Target, interleukin-1: MELQKRIVDGELEDLFCEFKDKEAVKDPWNFRMWDIEQKYFVFENNDLIATPLDSRTPEQLMAVVPNDNLDFKNRPIFMGLTGKTKALSCLKSTTGEPQLVILENNIMDFYSDTKEFKNFSFYVFTRGSKSTCCFESAAFPGWFLSTSIHPNMLVGLCKLGGPEIILFHFEKVASTPK

Starting minibinder, 70 residues: QPRRRYLEALASLSPDELIQYFAESPSWFKDLYIAFLDREDRRIFKAILREKAARMSLEQKKRFIAALRQ

Backbone model:
Amino acid sequence: MELQKRIVDGELEDLFCEFKDKEAVKDPWNFRMWDIEQKYFVFENNDLIATPLDSRTPEQLMAVVPNDNLDFKNRPIFMGLTGKTKALSCLKSTTGEPQLVILENNIMDFYSDTKEFKNFSFYVFTRGSKSTCCFESAAFPGWFLSTSIHPNMLVGLCKLGGPEIILFHFEKVASTPK
Amino acid sequence: QPRRRYLEALASLSPDELIQYFAESPSWFKDLYIAFLDREDRRIFKAILREKAARMSLEQKKRFIAALRQ
């Protein structure tokens, strides 16, 4: 009991010390993103498309910053397209259902603001396995970033339990050296 | 300031809520949020974790370690 407590307390302190004292980052983090059927995002003709990757078409990396203006317990983020001034947003379609719309916005402007920007926000959840997550629309709870089971279709939104894929791998890309 | 809202919300969690929050969060998400904290806020973040850990039972501490390592 006493020895076990000392070992456990030592392990906790070691973990706390691993949170390094660094300056705050000033730019979005960049991620590779692909669904559980191995489709990657490509930005082509102003459309965000999920496709099996080949050597001819470079994948679109995703830019991410936290949304500090929403309840942190829901893990709120903003998502954009790396290398572009474009943000993912969720808006009502003409049929009244949520749809994904890519808008001309810099996600760092949202991060710097005091507004919630729910239509530009996603809640992140570990789901399916420890290595996969899903991205729920903050503006439309129950609707998730999704890909078709068919290749080369638009990235969109799907209701939980719907026919599209909502489970993604999400891997941070190291900063590009210069 | 927006950073302080994250720290205040974190400080409001019970030990079990804190453990569950880290257990349910992807590793990359935890790192993302910490990366946007300045040096002072990172010290406050660590102080919050230490204060919460000091109030944990041995069993809670073991679960907290597991959540932090995933």
């Amino acid at each position: 009991m006493e020895l076990q407590k000392r070992i456990v307390d030592g392990e906790l302190e070691d973990l706390f010390c691993e949170f390094k004292d660094k300056e705050a980052v000033k730019d979005p983090w960049n991620f590779r993103m692909w669904d559980i059927e191995q489709k990657y995002f490509v930005f082509e003709n102003n459309d965000l498309i999920a496709t099996p990757l080949d050597s001819r078409t470079p994948e679109q990396l995703m830019a991410v910053v936290p949304n500090d203006n929403l309840d942190f317990k829901n893990r709120p983020i903003f998502m954009g397209l790396t290398g572009k001034t474009k943000a993912l947003s969720c808006l009502k379609s003409t049929t009244g259902e949520p749809q994904l719309v890519i808008l001309e916005n810099n996600i760092m402007d949202f991060y710097s603001d005091t507004k919630e920007f729910k239509n530009f926000s996603f809640y992140v959840f570990t789901r399916g396995s420890k290595s996969t997550c899903c991205f729920e629309s903050a503006a439309f709870p129950g609707w998730f970033l999704s890909t078709s089971i068919h290749p080369n279709m638009l990235v969109g939104l799907c209701k939980l339990g719907g026919p599209e894929i909502i489970l993604f791998h999400f891997e941070k890309v190291a900063s590009t050296p210069k | 300031q927006p950073r302080r809202r994250y720290l205040e919300a974190l400080a409001s969690l019970s030990p079990d809520e804190l453990i569950q929050y880290f257990a349910e969060s992807p590793s990359w998400f935890k790192d993302l949020y910490i990366a946007f904290l300045d040096r002072e806020d990172r010290r406050i973040f660590k102080a919050i974790l230490r204060e919460k850990a000091a109030r944990m039972s041995l069993e809670q501490k073991k679960r907290f370690i597991a959540a932090l390592r995933q």

The site on the target includes a helical face bearing Val8, Leu12, Leu15 and Phe16, and a loop running from Phe19 through Val25. It continues across Trp29, Phe31, Pro66 and Val124 in the strands and takes in Asp68, Phe72, Arg75 and Tyr111. All structures and effects on binding described here come from computation, not from experiment. Each mutant is made from the current lead and compared with it, beginning with the starting design.

## Mutant 1: A35V and K62M

What happens when A35V and K62M are made together?

The calculation disfavors the pair. In helix 3, binder Ala35 rests against target Val25 and Trp29 and shares a backbone hydrogen bond with Val25. Valine keeps only the Trp29 contact, perhaps because its branched side chain prevents a close approach. In helix 5, Met62 hardly reaches target Gln4 and Val8, which lysine touched, so either substitution could be responsible.

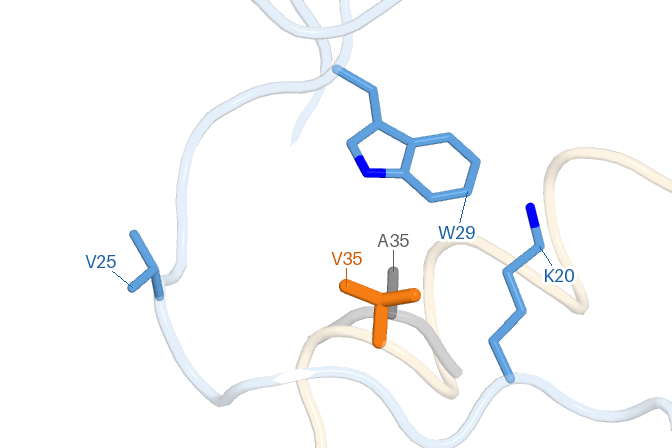
A35V near target Lys20, Val25 and Trp29, with the old side chain gray, the new one orange and target residues blue. Here and below, any dashes link polar atoms that lie close in one sampled model; only those that persist from model to model count as bonds in the text.

## Mutant 2: D38G

How does D38G, in a binder loop, fare?

The calculation is indifferent, and the lead stays. Aspartate and glycine both merely graze target Lys22 and Ala24, so the acidic side chain appears to contribute little.

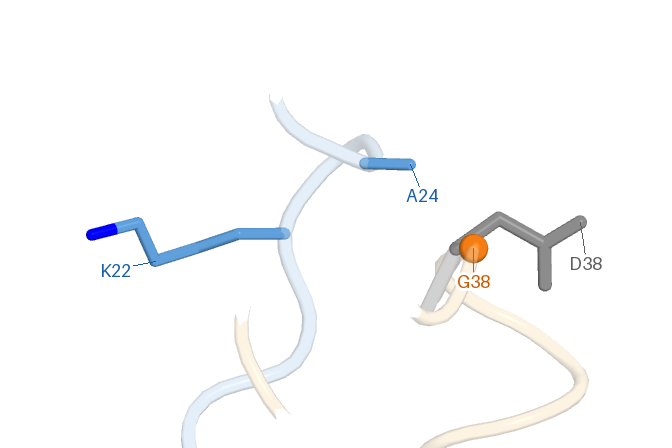
D38G beside target Lys22 and Ala24.

## Mutant 3: R5L and A9Y

What do R5L and A9Y do in helix 1?

They leave the prediction about level and are not kept. Leu5 reaches target Asp68, Asn69 and Leu70, whereas arginine had no steady partner, and Tyr9 adds target Lys73 to the existing Phe72 contact. Binder Arg3 and Glu24 lose their salt bridges to target Asp68 and Arg75, which may offset these gains.

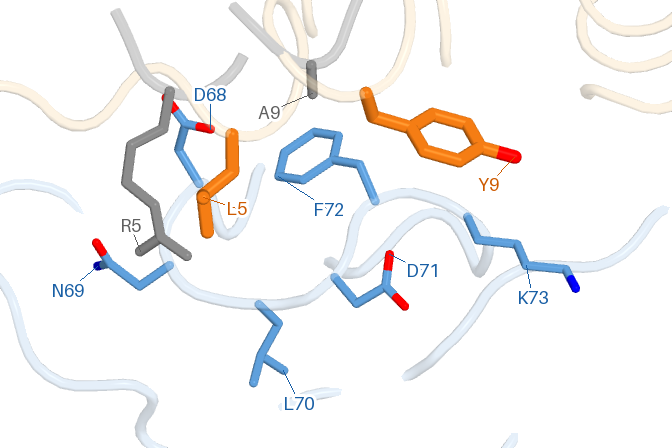
R5L and A9Y along target residues Asp68 to Lys73.

## Mutant 4: F29V

Does F29V, in helix 3, change the prediction?

Hardly at all, so the lead is unchanged. Binder Phe29 lies against target Arg75 and Ile77, while valine touches Arg75 and Val124. Although binder Glu24 and Ser25 lose polar contacts, a smaller hydrophobic side chain seems adequate here.

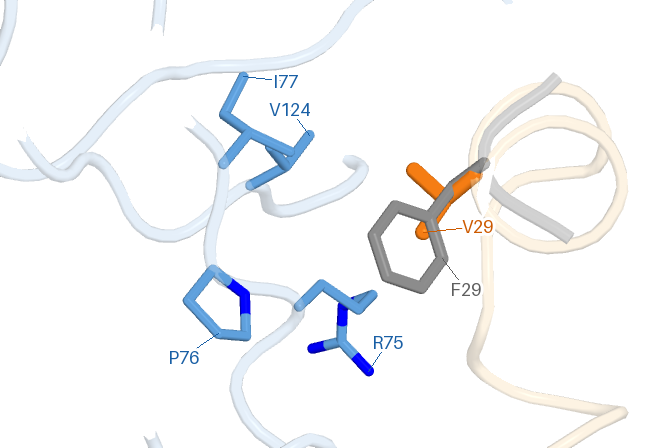
F29V with target Arg75, Pro76, Ile77 and Val124.

## Mutant 5: I34V

What follows from I34V, which shortens a helix 3 side chain by one carbon?

It is favored by the calculation and becomes the current lead. Both isoleucine and valine sit against target Phe19, and elsewhere binder Ser25 loses its hydrogen bond to target Arg75. These contacts do not explain the gain.

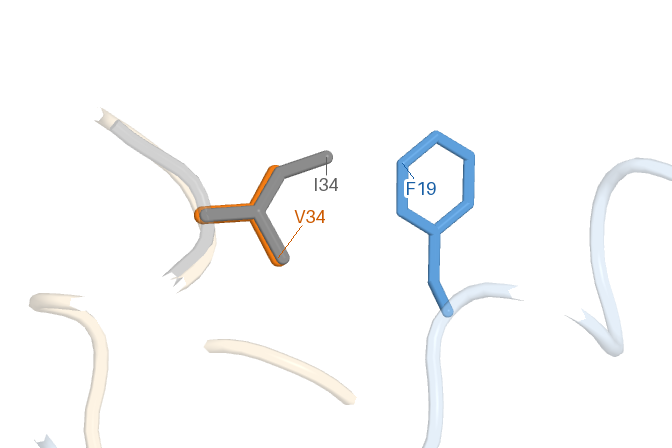
I34V next to target Phe19.

## Mutant 6: R5H and Y6W

How do R5H and Y6W compare with the current lead?

The calculation favors them, and both are carried forward. Binder Arg5 was hydrogen-bonded to target Asn69, whereas histidine lies against Asp68 and hydrogen-bonds with it. Trp6 keeps tyrosine's contact with target Phe72 and adds a bond from its own backbone to Asp68. Helix 1 may be better anchored on this target loop, though neither substitution can be credited alone.

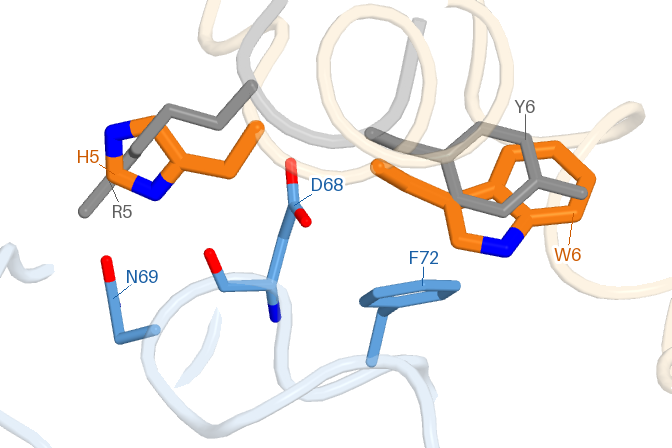
R5H and Y6W with target Asp68, Asn69 and Phe72.

## Mutant 7: R4E and F36I

What is the effect of R4E with F36I?

This mutant is strongly disfavored. Binder Phe36, in helix 3, nestles among target Val25, Val65, Pro66, Met108 and Tyr111, but isoleucine reaches only Tyr111, probably leaving a hydrophobic pocket underfilled. Arg4 only brushed target Asp68, and glutamate has no steady contact. It may still matter, since neighboring His5 and Trp6 lose their backbone bonds to that aspartate.

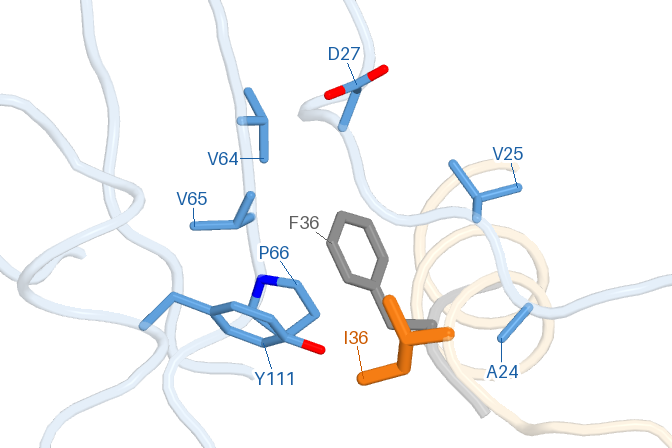
F36I among target Val25, Val65, Pro66 and Tyr111.

## Mutant 8: D38P and L49R

Where do D38P and L49R leave the design?

The calculation disfavors them. In helix 4, binder Leu49 touches target Phe16 and Phe19, while arginine gives up Phe19 and forms a salt bridge with Glu13. Pro38 makes little contact, but adjacent binder Arg39 loses its hold on target Asp21 and Lys22. Lost hydrophobic packing and a stiffened loop are both plausible causes.

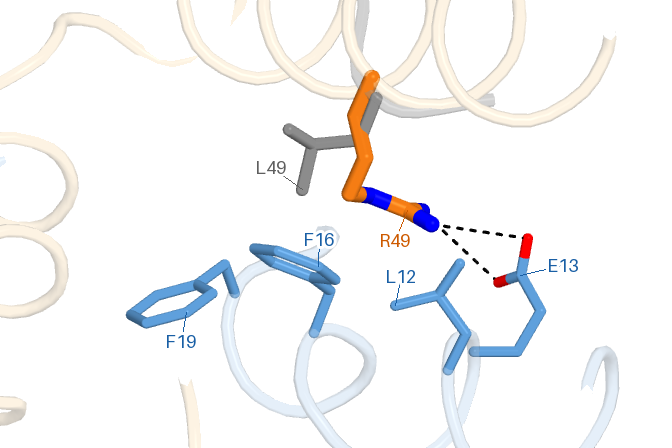
L49R near target Glu13, Phe16 and Phe19.

## Mutant 9: Y33W and R69A

What comes of combining Y33W and R69A?

The result is about even, and the lead stands. Binder Tyr33 touches target Pro66 and hydrogen-bonds to the backbone of Asn67 and Pro76, bonds that tryptophan replaces with broader packing. Near the binder's end, Ala69 drops arginine's salt bridge to target Glu11 and most of its contact with Leu15. The effects may be small or may cancel.

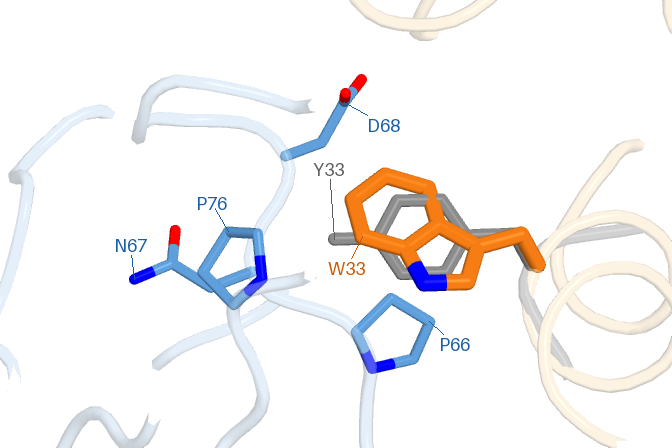
Y33W with target Pro66, Asn67, Asp68 and Pro76.

## Mutant 10: D38I

How does the design respond to D38I?

Isoleucine is disfavored by the calculation. Like aspartate, it scarcely meets the target, yet binder Tyr33 loses its hydrogen bonds to target Asn67 and Pro76, and binder His5 its backbone bond to target Asp68. Since glycine is tolerated, a bulky, branched residue may restrict the shape of this loop.

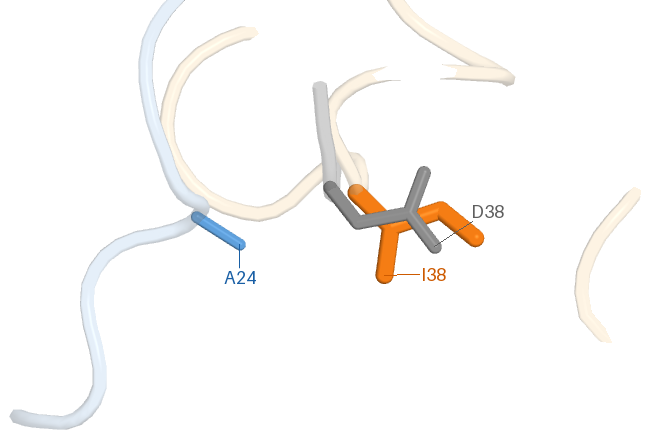
D38I beside target Ala24.

## Mutant 11: F36Y and L49F

What do the aromatic substitutions F36Y and L49F bring?

Together they are disfavored. Tyr36 retains most of phenylalanine's contacts, apart from target Met108, and hydrogen-bonds to the backbone of target Asp27 and Trp29. Phe49 touches target Phe16 and Phe19 as leucine did. The contacts offer no clear cause, though burying a hydroxyl or fitting a larger ring could carry a cost.

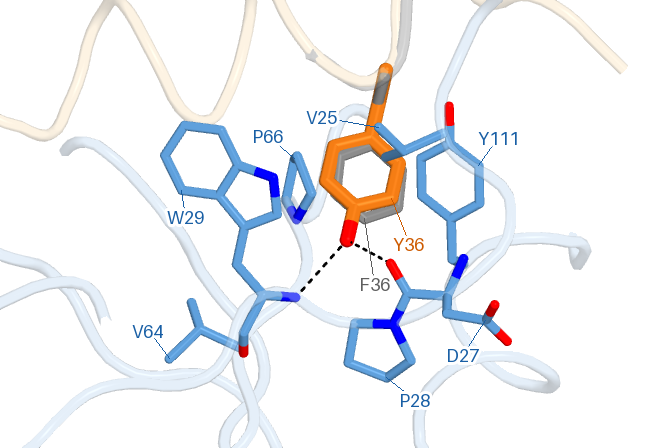
F36Y among target Val25, Asp27, Trp29, Pro66 and Tyr111.

## Mutant 12: F36I and K46M

What if F36I is paired with K46M?

The calculation disfavors this by a wide margin. Of phenylalanine's partners, Ile36 keeps only target Pro66 and Tyr111. In helix 4, Met46 touches target Cys17 and Lys20 but lacks lysine's bond to the Phe19 backbone and its salt bridge with Asp21. Both mutants containing F36I fall far behind, which implicates that substitution without isolating it.

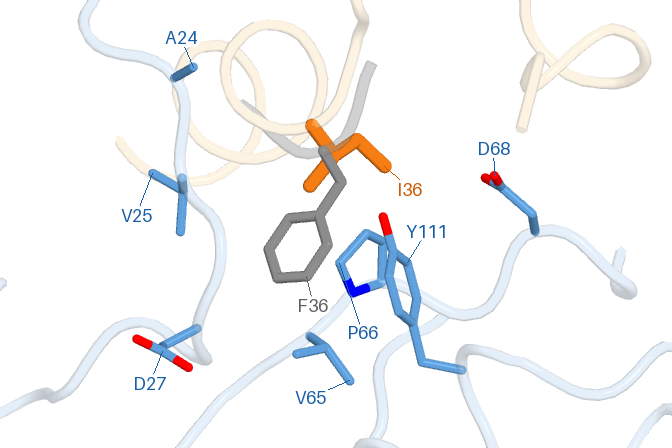
F36I with target Val25, Val65, Pro66, Asp68 and Tyr111.

## Mutant 13: R3L and A9G

How do R3L and A9G, near the binder's N-terminus, fare?

The pair is favored and joins the current lead. Binder Arg3 was hydrogen-bonded to the backbone of target Tyr111 and Asp113, whereas leucine settles against Pro66 and Asp68. Gly9 loses most of alanine's contact with target Phe72, and binder Arg4 gains a backbone bond to target Asp68. Nonpolar packing on Pro66 may help, but the two substitutions are not tested separately.

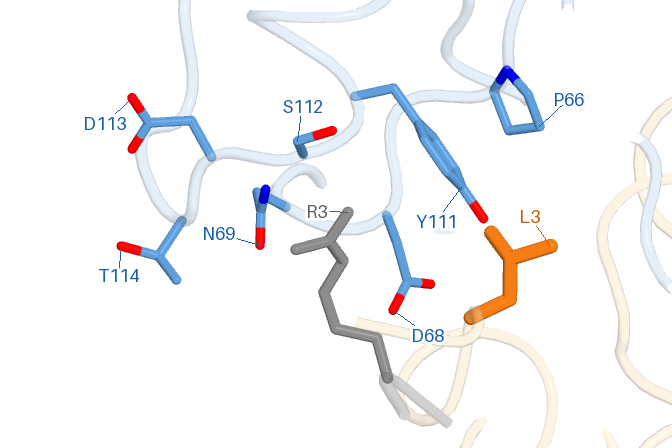
R3L near target Pro66, Asp68, Tyr111 and Asp113.

## Mutant 14: Q1M and D38S

Do Q1M and D38S shift the balance?

The calculation sees little difference, and neither is kept. Binder Gln1 only skims target Tyr111, Ser112 and Asp113, and methionine finds no stable partner. Ser38 stays at the fringe of target Lys22 and Ala24, consistent with this loop accepting small residues.

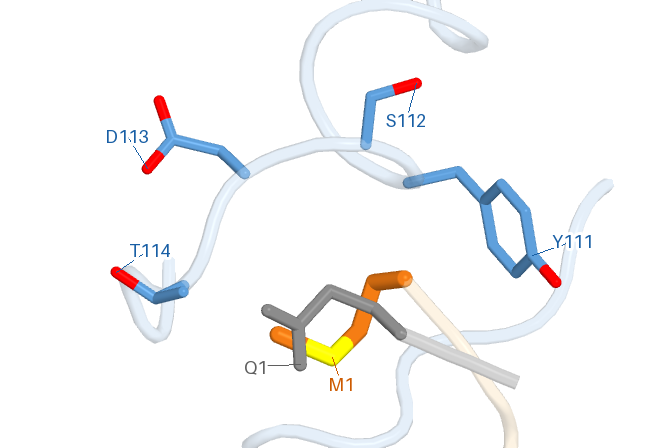
Q1M near target residues Tyr111 to Thr114.

## Mutant 15: R39E and F64L

What results from the charge reversal R39E together with F64L?

Predicted binding is about the same, so the lead holds. Glu39 forfeits arginine's salt bridges with target Asp21 and Glu23 but still touches Lys22 and bonds to its backbone. In helix 5, Leu64 keeps target Leu12 and loses Phe16. The salt bridges may be worth little because water competes for surface charges.

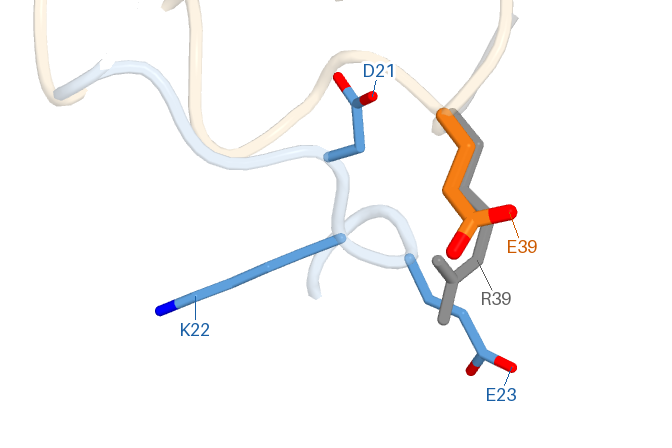
R39E beside target Asp21, Lys22 and Glu23.

## Mutant 16: E24R and K61G

How does the calculation treat E24R with K61G?

It has no clear preference, and the lead remains. In helix 2, Arg24 loses glutamate's salt bridge to target Arg75 but preserves the backbone bonds to Thr126. In helix 5, Gly61 sheds lysine's salt bridge to target Asp9 and most of its packing. It also removes a positive charge near target Lys5, which may compensate.

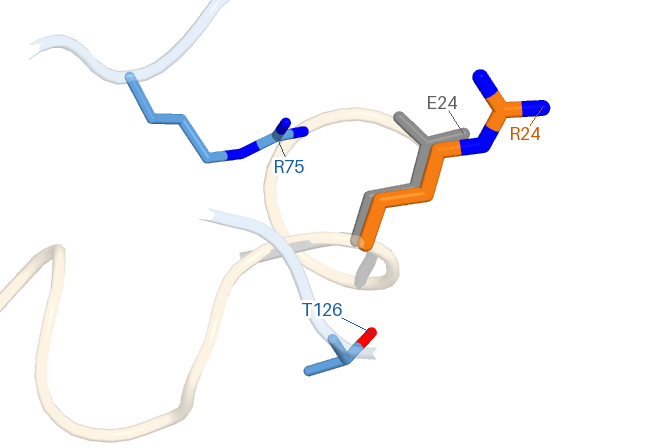
E24R with target Arg75 and Thr126.

## Mutant 17: W28L and R50V

What happens with W28L and R50V?

They are heavily disfavored, and the binder cannot be placed reliably on the target. In the lead, Trp28 of helix 3 sits among target Phe31, Val124, Cys133, Phe135 and Phe170, while Arg50 of helix 4 pairs with target Glu13 and leans on Phe16. Losing the large ring from that hydrophobic cluster is a likely cause, but R50V may contribute and the new contacts are unknown.

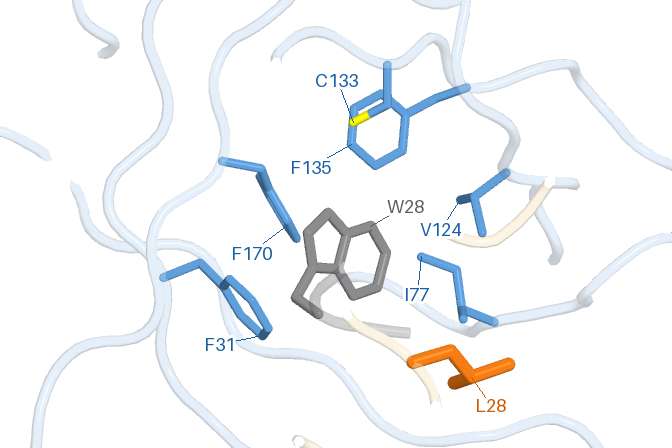
W28L, laid onto the current lead's pose, among target Phe31, Val124, Cys133, Phe135 and Phe170.

## Mutant 18: A23I and Y33F

Where do A23I and Y33F stand against the current lead?

They come out roughly equal and are not adopted. Binder Ala23, in helix 2, has only a glancing contact with target Thr126, and isoleucine bonds to it through the backbone. Phe33 keeps target Pro66 but lacks tyrosine's hydrogen bonds to Asn67 and Pro76. As with Y33W, those bonds appear dispensable, although an accompanying substitution could mask a cost.

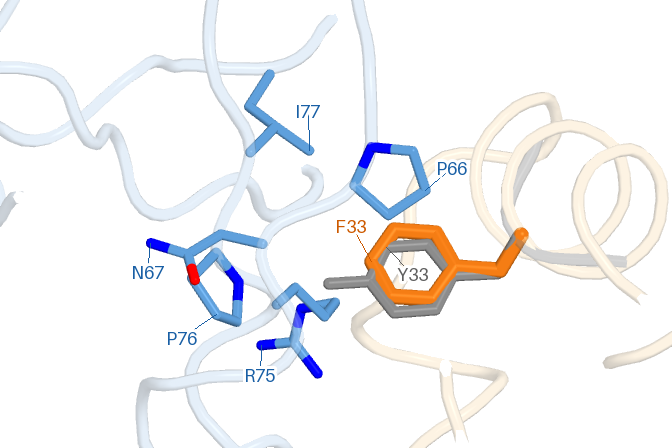
Y33F with target Pro66, Asn67 and Pro76.

## The final design

The best design overall is mutant 13, which carries R3L, R5H, Y6W, A9G and I34V. The calculation strongly favors it over the start, and its interface is predicted with confidence.

Final sequence: QPLRHWLEGLASLSPDELIQYFAESPSWFKDLYVAFLDREDRRIFKAILREKAARMSLEQKKRFIAALRQ

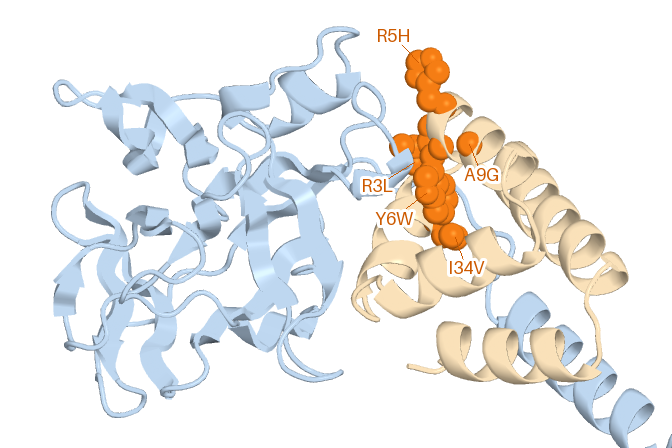
The final complex, with the target pale blue, the binder pale orange and side chains that differ from the start as orange spheres.

## What this target wants

The predictions favor large aromatic anchors on binder helix 3: Trp28 in the cluster around target Phe31 and Val124, and Phe36 among target Val25, Val65, Pro66 and Tyr111. Both inferences rest on paired substitutions. Nearby, valine is preferred to isoleucine at binder position 34, and a small Ala35 appears to allow the backbone bond to target Val25.

At the binder's N-terminus, the favored combination has Leu3 against target Pro66, His5 bonded to target Asp68 and Trp6 on target Phe72, along with Gly9. In helices 4 and 5, the final design keeps hydrophobic side chains such as Leu49 and Ile65 over the target's helical face. The salt bridges of binder positions 24, 39, 61 and 69 seem less important.

The calculations argue against shrinking either aromatic anchor, and against isoleucine at binder position 38, where aspartate, glycine and serine are tolerated. A35V, F36Y, D38P, L49R and L49F also warrant caution, though each appears only within a disfavored pair.